Substitutions in a minibinder against a Butyrivibrio YokE-like PH domain

The site on this YokE-like PH domain-containing protein from Butyrivibrio posed a mixed chemical problem. Its strands, loops and helices set hydrophobic side chains among lysines, arginines and small polar residues, so a binder had to cover nonpolar surface without stranding charges or hydrogen-bonding groups. All structures and outcomes here were computed, not measured.

Target sequence: MGLKINDEIKNIALGAALRPGDSYKAAAFGTLSSSSGLWALIFFGGALGGAIAGSANKNVFVIPTDNTIKLVQLGTWNTSKVEQVFDIPYGELTKVKHTKGSLGAHFIKFRVGKVSYRLTMTERGGKNLPGQKENAQIISQIFADIQKAQRAQKVKKAS

Starting binder, 89 residues: DNDDVIFFYLFHGFIKAINALDGATALRVLQGKLKINKVDDLIEFLKDARKFYDPKNDDDPGDLPKSWQEASRQQVKILSDFIEILEAL

Folding the sequences together gives this model.
């Protein structure tokens, strides 16, 4: 049983997110959870176990473009399967927060409407996912810049 | 190498491993899989994750569904339990 995350899987995710000739800024592996009921229901095949793991992370590739951030959700038991593609305009991201953690971890929160998302990315991609560190840093900086812009706009409105 | 990435970021699998194993065994597995040389780095990562999942650190946490808040608090408890085990080693 192979739950491999490598450049082949990354290329599958890119193909699902982009048309031929489209540009993108980065592509990094990460994990995503959301506050939507669908994520809770999918994870909660059983009620009690699901309460503890109801925020279960899904494997994603995070692919920012000029105008949107694309999140390509991979199959839980088949990482070669693309289950869903989220295509989120930057203007729809609210309450953005980025924190750099230890062990190369990047922690990112944001909302789209009433749905909250928790995204983590690692810089530790190993030999099978070269470039993961640099891609995670690029993506994290994009979120950090959005957070900074949102904070600056909030201060202007309060004054 | 690929297993390291999957194990590290399959957070529910990591939590199940903690619940199924004693802390020393869980640490040995994580050190081997993730090439973590110092337990203090793992403890610091877990504290960062705990802070990340804690609803008290969310903007407007009351806007989030109660089931999401409860699941987040349970995640915080599990992380706190593992941190306590590791700090006792």
């Amino acid at each position: 049983m192979g739950l491999k995350i490598n450049d082949e899987i990354k290329n599958i995710a890119l193909g699902a997110a982009l048309r031929p000739g489209d540009s993108y800024k980065a592509a990094a592996f990460g994990t995503l959870s959301s506050s939507s009921g669908l994520w809770a229901l999918i994870f909660f095949g059983g009620a009690l176990g699901g309460a503890i793991a109801g925020s279960a992370n899904k494997n994603v590739f995070v692919i920012p473009t000029d105008n949107t951030i694309k999140l390509v959700q991979l199959g839980t038991w088949n990482t070669s399967k693309v289950e869903q593609v989220f295509d989120i305009p930057y203007g729809e991201l609210t309450k953005v927060k980025h924190t750099k953690g230890s062990l190369g971890a990047h922690f990112i929160k944001f909302r789209v409407g009433k749905v909250s998302y928790r995204l983590t990315m690692t810089e530790r991609g190993g030999k099978n996912l070269p470039g993961q560190k640099e891609n995670a840093q690029i993506i994290s900086q994009i979120f950090a810049d959005i957070q900074k812009a949102q904070r600056a706009q909030k201060v202007k409105k309060a004054s | 190498d690929n297993d390291d990435v999957i194990f590290f970021y399959l957070f529910h699998g990591f939590i199940k491993a903690i619940n199924a194993l004693d802390g020393a065994t869980a640490l040995r597995v994580l050190q081997g899989k993730l090439k973590i040389n110092k337990v203090d780095d793992l403890i610091e990562f877990l504290k960062d994750a705990r802070k990340f999942y804690d609803p008290k650190n969310d903007d407007d946490p009351g806007d989030l569904p109660k089931s999401w808040q409860e699941a987040s608090r349970q995640q915080v408890k599990i992380l706190s339990d593992f941190i306590e085990i590791l700090e006792a080693l």

Each trial altered the baseline, the best binder up to that point.

Trial 1. Glu44Arg and Asp48Gln changed helix 3, where both old residues touched the target's Ser102. Asp59Tyr replaced a loop residue beside the target's Lys95 and Arg111. There was reason to expect stronger binding, and this became the baseline. Arg44 and Tyr59 kept their predecessors' contacts, while Gln48 reached the target's Gly101 and hydrogen-bonded to both backbone and side chain of its Ser102. The longer amide may have helped, but the pose also shifted and no substitution was isolated.

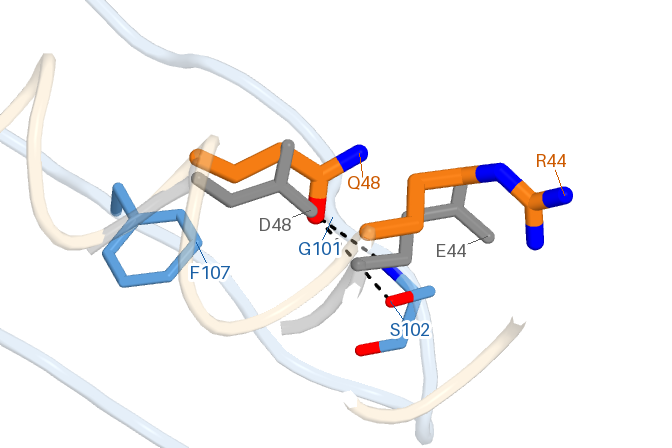
Asp48Gln and Glu44Arg beside target Gly101, Ser102 and Phe107, with old side chains gray, new ones orange and target residues blue. Here and below, any dashes link polar atoms that lie close in one sampled model; only those that persist from model to model count as bonds in the text.

Trial 2. His12Tyr and Lys16Ser altered helix 1, which they had tied to the target's Phe29 and Thr122 and its Asn57, respectively. Tyr59Ser changed the loop contact with the target's Lys95 and Arg111. Predicted binding afterward was weaker. The binder shifted, Tyr12 had no stable partner, and both serines only grazed the target, perhaps for lack of reach.

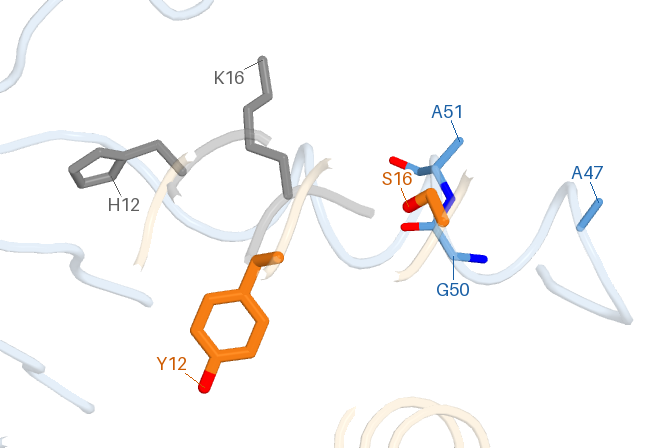
Lys16Ser and His12Tyr near target Ala47, Gly50 and Ala51, with the old binder laid onto the new pose.

Trial 3. Ser67Glu replaced a helix 4 residue resting on the target's Phe43. Under this substitution, predicted affinity went down. Glu67 made no lasting contact and the pose moved, probably because a carboxylate suited this hydrophobic target helix poorly.

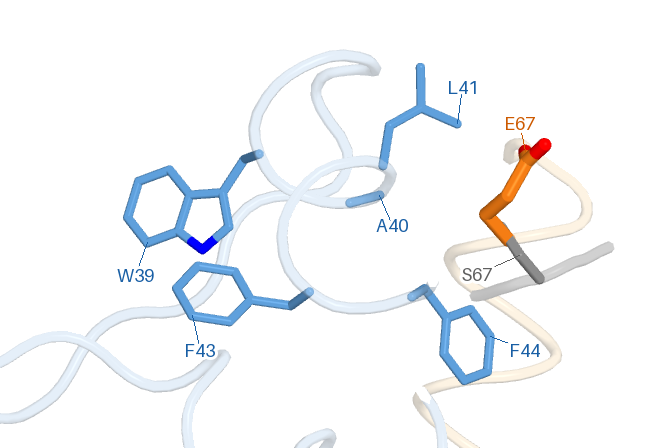
Ser67Glu beside the target stretch from Trp39 to Phe44.

Trial 4. Phe8Leu changed a helix 1 ring lying among the target's Ile5, Phe29, Thr122 and Leu129. Phe52Leu changed a helix 3 ring on the target's Phe107, Ile108, Lys109 and Arg118, and Gln74His a residue without steady contacts. The predicted effect on affinity was severely detrimental. No reliable complex emerged. Leucine may have covered too little surface at either aromatic position.

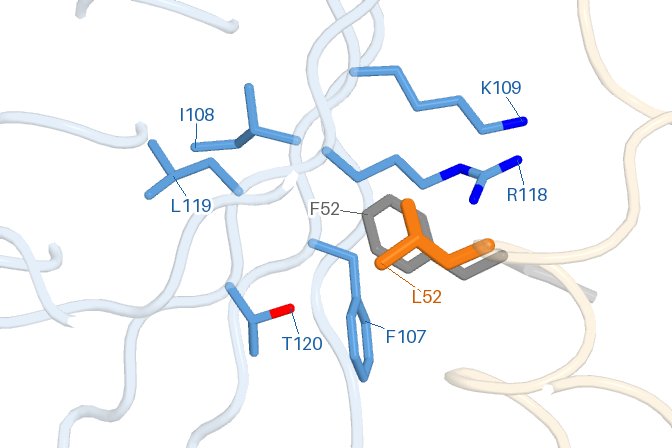
Phe52Leu with target Phe107, Ile108, Lys109 and Arg118.

Trial 5. Gln48Asn shortened the side chain that met the target's Gly101, Ser102 and Phe107. When introduced, it greatly impaired modelled binding. Asn48 still touched the target's Phe107 and bonded to its Ser102 backbone, but missed the serine side chain and the glycine. Since the amide was retained, length seemed to matter.

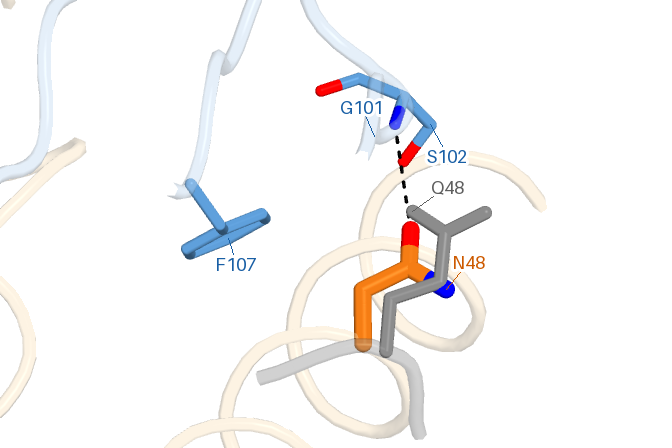
Gln48Asn with target Gly101, Ser102 and Phe107.

Trial 6. Lys16Gln, Arg44Glu and Pro65Asp replaced residues that, respectively, bonded to the target's Asn57, lay against its Ser102 and brushed its Ser35. There was reason to expect much weaker binding. Gln16 and Asp65 had no steady partners, Glu44 scarcely met the target's Ser102, and helix 1 repositioned. The contacts did not single out a cause.

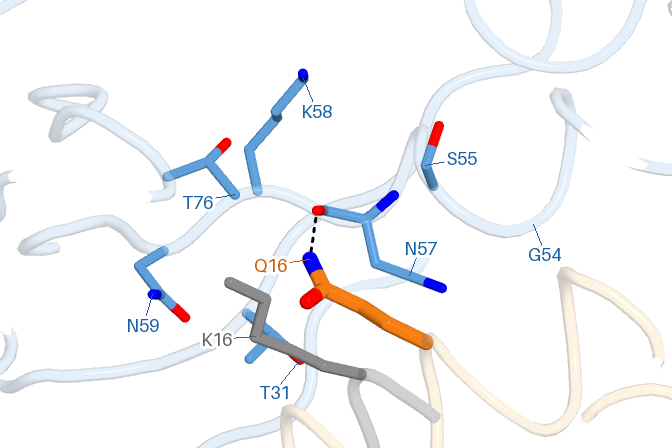
Lys16Gln near target Thr31, Asn57 and Asn59.

Trial 7. Phe11Leu changed a helix 1 ring covering the target's Ala105, Thr120, Met121 and Thr122. Phe52Ile replaced the ring by the target's Phe107, and Asp60Asn a loop residue bonded to its Arg111. Predicted binding after these substitutions was far weaker. The model gave no dependable placement. Losing the rings was a plausible cause, although a negative charge near basic target residues went too.

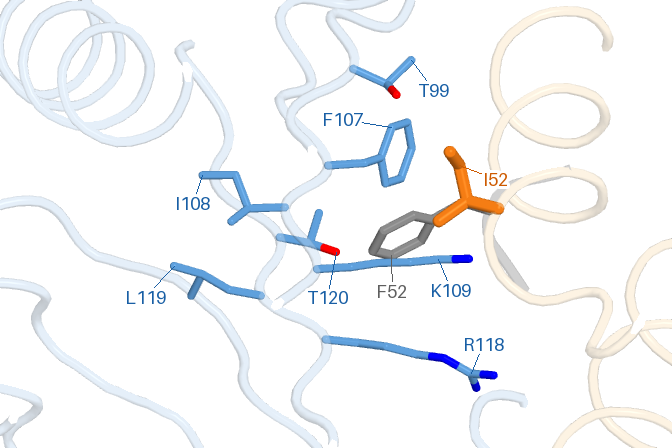
Phe52Ile with target Phe107, Ile108, Lys109 and Arg118.

Trial 8. Gln48Ser put a small hydroxyl in place of the amide bonded to the target's Ser102. Under it, computed affinity fell steeply. Ser48 only skimmed the target's Gly101, Ser102 and Phe107, and the binder's Phe45 also lost that phenylalanine. As with asparagine, the side chain was probably too short.

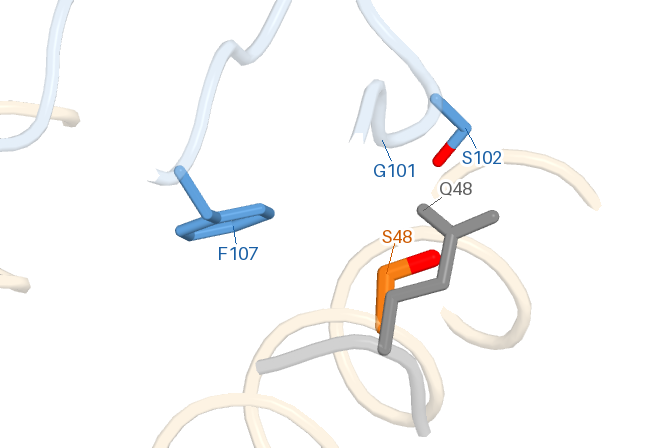
Gln48Ser with target Gly101, Ser102 and Phe107.

Trial 9. Phe8Gln exchanged the ring among the target's Ile5, Phe29 and Leu129 for an amide. The expected effect on affinity was detrimental. Gln8 held no stable contact, the pose shifted, and the binder's Asp4 lost its salt bridge to the target's Arg124. This lone substitution suggested that the patch needed nonpolar bulk.

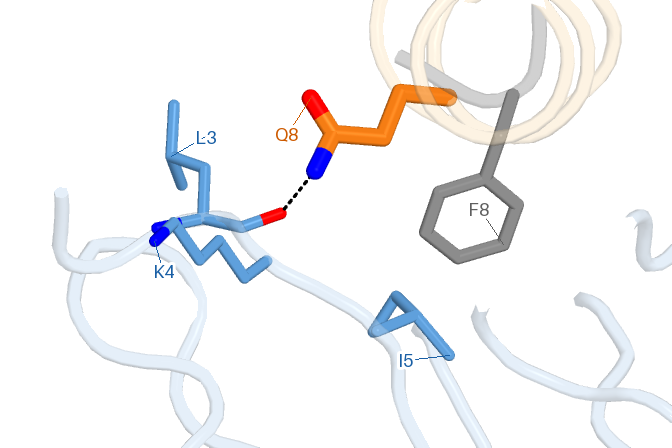
Phe8Gln near target Leu3, Lys4 and Ile5, with the old binder laid onto the new pose.

Trial 10. His12Lys replaced a residue on the target's Phe29 and Thr122, Phe45Val a helix 3 ring on its Leu103, Ala105 and Phe107, and Ala71Leu a helix 4 residue on its Phe43. Together they sharply impaired predicted binding. In a shifted pose, Lys12 disengaged, Val45 reached only the target's Ser102 and Leu103, and Leu71 met its Ala53 and Ala56. Reduced packing at positions 12 and 45 may have contributed.

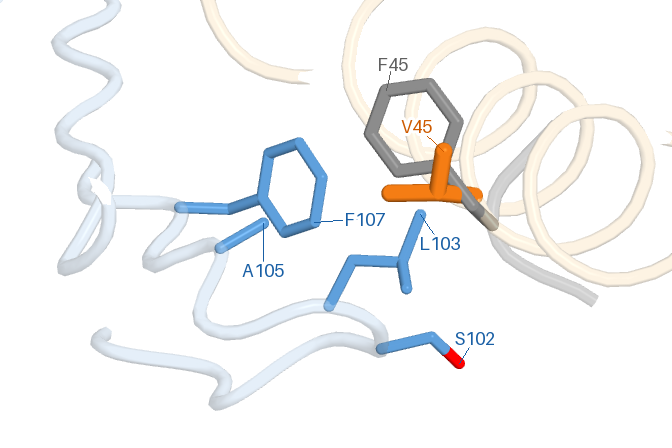
Phe45Val with target Ser102, Leu103, Ala105 and Phe107.

Trial 11. Arg44Asn changed a contact with the target's Ser102, Phe52Ser the ring between its Phe107 and Arg118, and Glu70Gln a residue with no regular partner. There was reason to expect far weaker binding. No trustworthy pose was found. Every variant lacking Phe52 had now ended this way, which implicated the ring, though it was never changed alone.

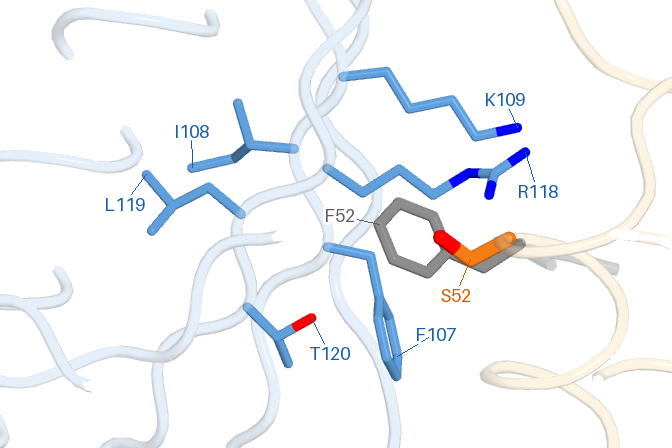
Phe52Ser with target Phe107, Ile108, Lys109 and Arg118.

Trial 12. Phe7His and Ile15Met replaced helix 1 residues lying, respectively, on the target's Leu103 and Arg124 and its Thr31 and Thr120. Asn57His changed a loop residue that grazed the target's Lys109. Modelled binding afterward was much weaker. His57 behaved like its predecessor, but His7 and Met15 lost their contacts as the binder moved. A more polar ring and a more flexible chain may have seated the helix less well.

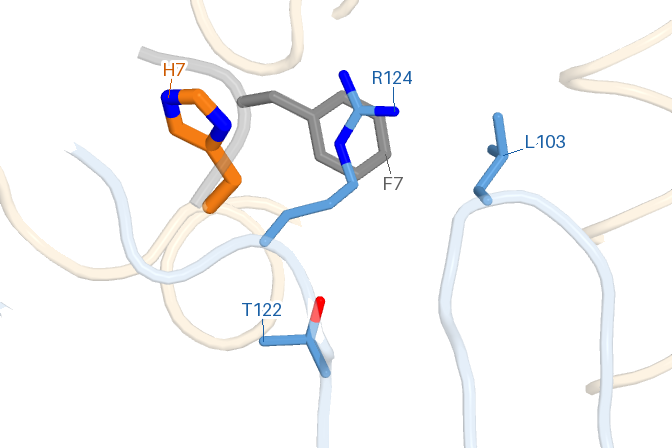
Phe7His with target Leu103, Thr122 and Arg124.

Trial 13. Lys66Ile replaced a helix 4 residue with no persistent target contact. Under this substitution, predicted affinity dropped heavily. The complex could not be modelled with confidence, and the contacts offered no explanation.

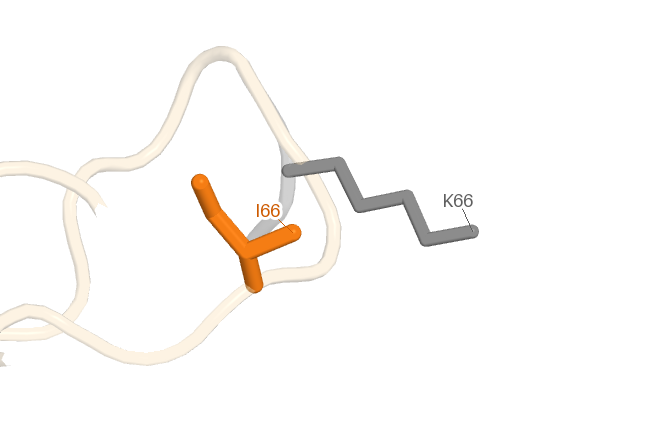
Lys66Ile, with the variant laid onto the earlier design's pose and no target residue close enough to draw.

Trial 14. Tyr59Asp restored the starting residue where tyrosine had lain on the target's Lys95 and made a backbone hydrogen bond with its Arg111. The predicted effect on affinity was strongly beneficial, and this became the baseline. Asp59 kept both contacts and added a salt bridge to the target's Lys97, while the binder's Lys16 and Asn19 gained hydrogen bonds elsewhere. A carboxylate probably suited this basic patch better, implying that trial 1 had advanced despite its tyrosine.

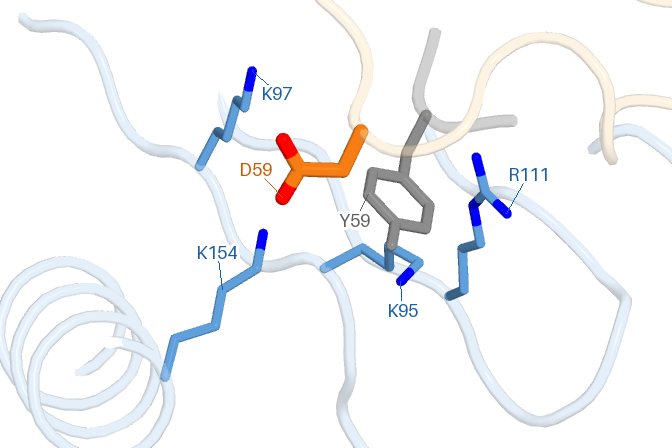
Tyr59Asp with target Lys95, Lys97, Arg111 and Lys154.

Trial 15. Asn2Leu changed a residue skimming the target's Lys127. Phe7Tyr and Phe8Tyr added hydroxyls to the rings on the target's Leu103 and Phe29, respectively. When introduced, they severely impaired predicted binding. The pose shifted and none of the new residues kept a steady contact. The hydroxyls may have been hard to accommodate, but neither was tested separately.

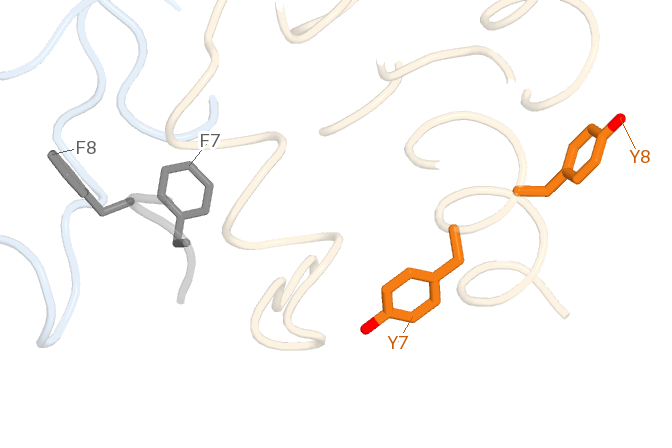
Phe8Tyr and Phe7Tyr, with the old binder laid onto the new pose and no target residue close enough to draw.

Trial 16. His12Asn replaced a residue touching the target's Phe29 and bonded to its Thr31, and Lys16Asn one bonded to its Asn57 and Asn59. Trp68Tyr changed a helix 4 ring by the target's Ser35, Leu38 and Arg118. There was reason to expect essentially unchanged binding, and the baseline stayed. Asn12 kept only the target's Phe29, Asn16 bonded to both asparagines, and Tyr68 retained most of the packing while hydrogen-bonding to the target's Arg118. Gains and losses may have balanced.

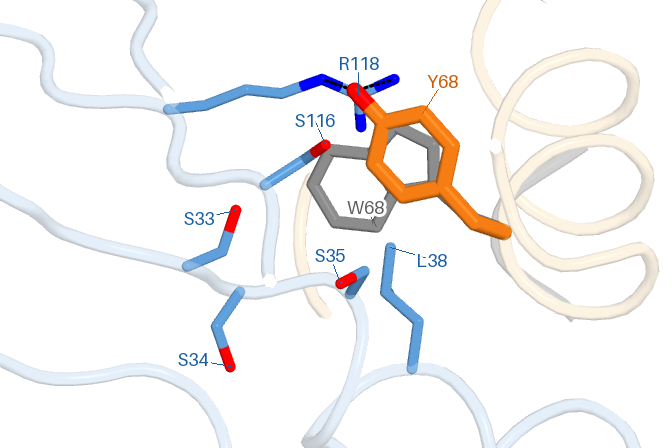
Trp68Tyr with target Ser34, Ser35, Leu38, Ser116 and Arg118.

Trial 17. Phe11Leu, now alone, replaced the ring over the target's Ala105, Thr120, Met121 and Thr122. Predicted binding after it was far weaker. Leu11 made no lasting contact, and the binder's Phe7 and Phe8 lost packing as the pose shifted. Hydrophobicity alone seemed insufficient without the broad, flat ring.

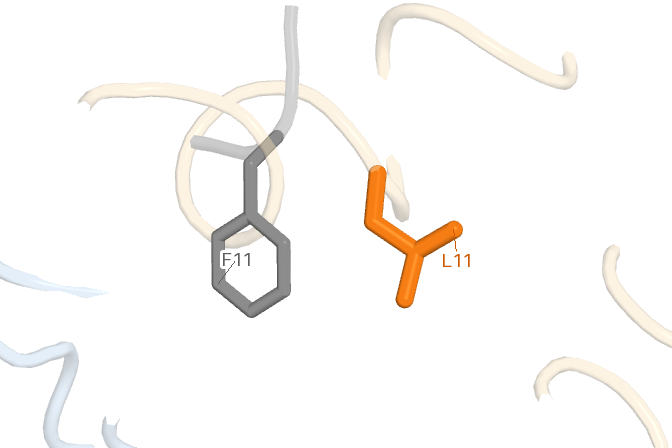
Phe11Leu, with the old binder laid onto the new pose and no target residue close enough to draw.

Trial 18. Val5Leu, Ser67Val and Ala71Thr replaced residues that, respectively, met the target's Gly126, rested on its Trp39 and Ile42, and grazed its Leu38. Under them, predicted affinity held roughly steady, and the baseline was kept. Leu5 touched the target's Asn128, Val67 its Leu38 and Ile42, and Thr71 its Leu38. These peripheral positions apparently tolerated modest, uncharged replacements.

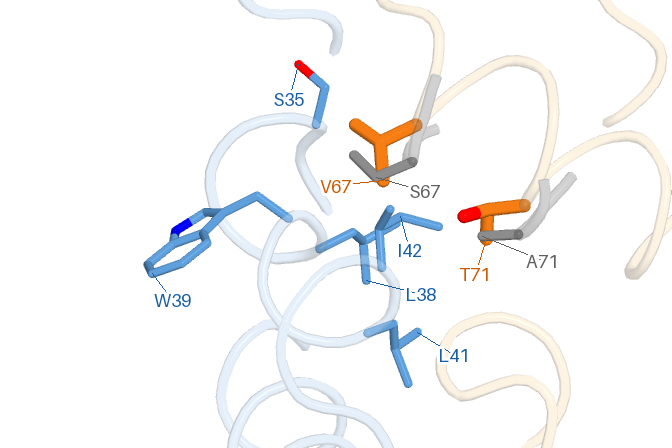
Ser67Val and Ala71Thr with target Leu38, Trp39 and Ile42.

The best design overall came from trial 14. It differed from the start only by Glu44Arg and Asp48Gln, and was predicted to bind far more strongly, with a confidently modelled interface.

Final binder: DNDDVIFFYLFHGFIKAINALDGATALRVLQGKLKINKVDDLIRFLKQARKFYDPKNDDDPGDLPKSWQEASRQQVKILSDFIEILEAL

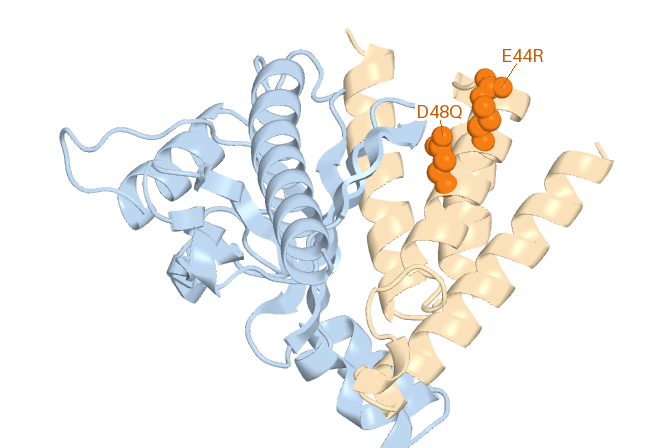
The final complex, with the target pale blue, the binder pale orange and side chains that differ from the start as orange spheres.

The predictions favored a binder that laid aromatic rings across the target's strands and adjoining loops. Single substitutions supported Phe8 by the target's Phe29 and Phe11 over its Thr120 to Thr122. Combined substitutions pointed, less certainly, to Phe7, Phe45 and Phe52. Position 48 needed glutamine's reach to bond with the target's Ser102, while the separate value of Arg44 remained unresolved. Position 59 favored aspartate, within an acidic loop facing the target's Lys95, Lys97, Lys109 and Arg111.

There was some latitude for asparagine at positions 12 and 16, tyrosine at 68, and modest uncharged residues at 5, 67 and 71. The predictions argued against smaller or more polar replacements for the interface phenylalanines, shorter side chains at 48, glutamate at 67 and, for unexplained reasons, isoleucine at 66.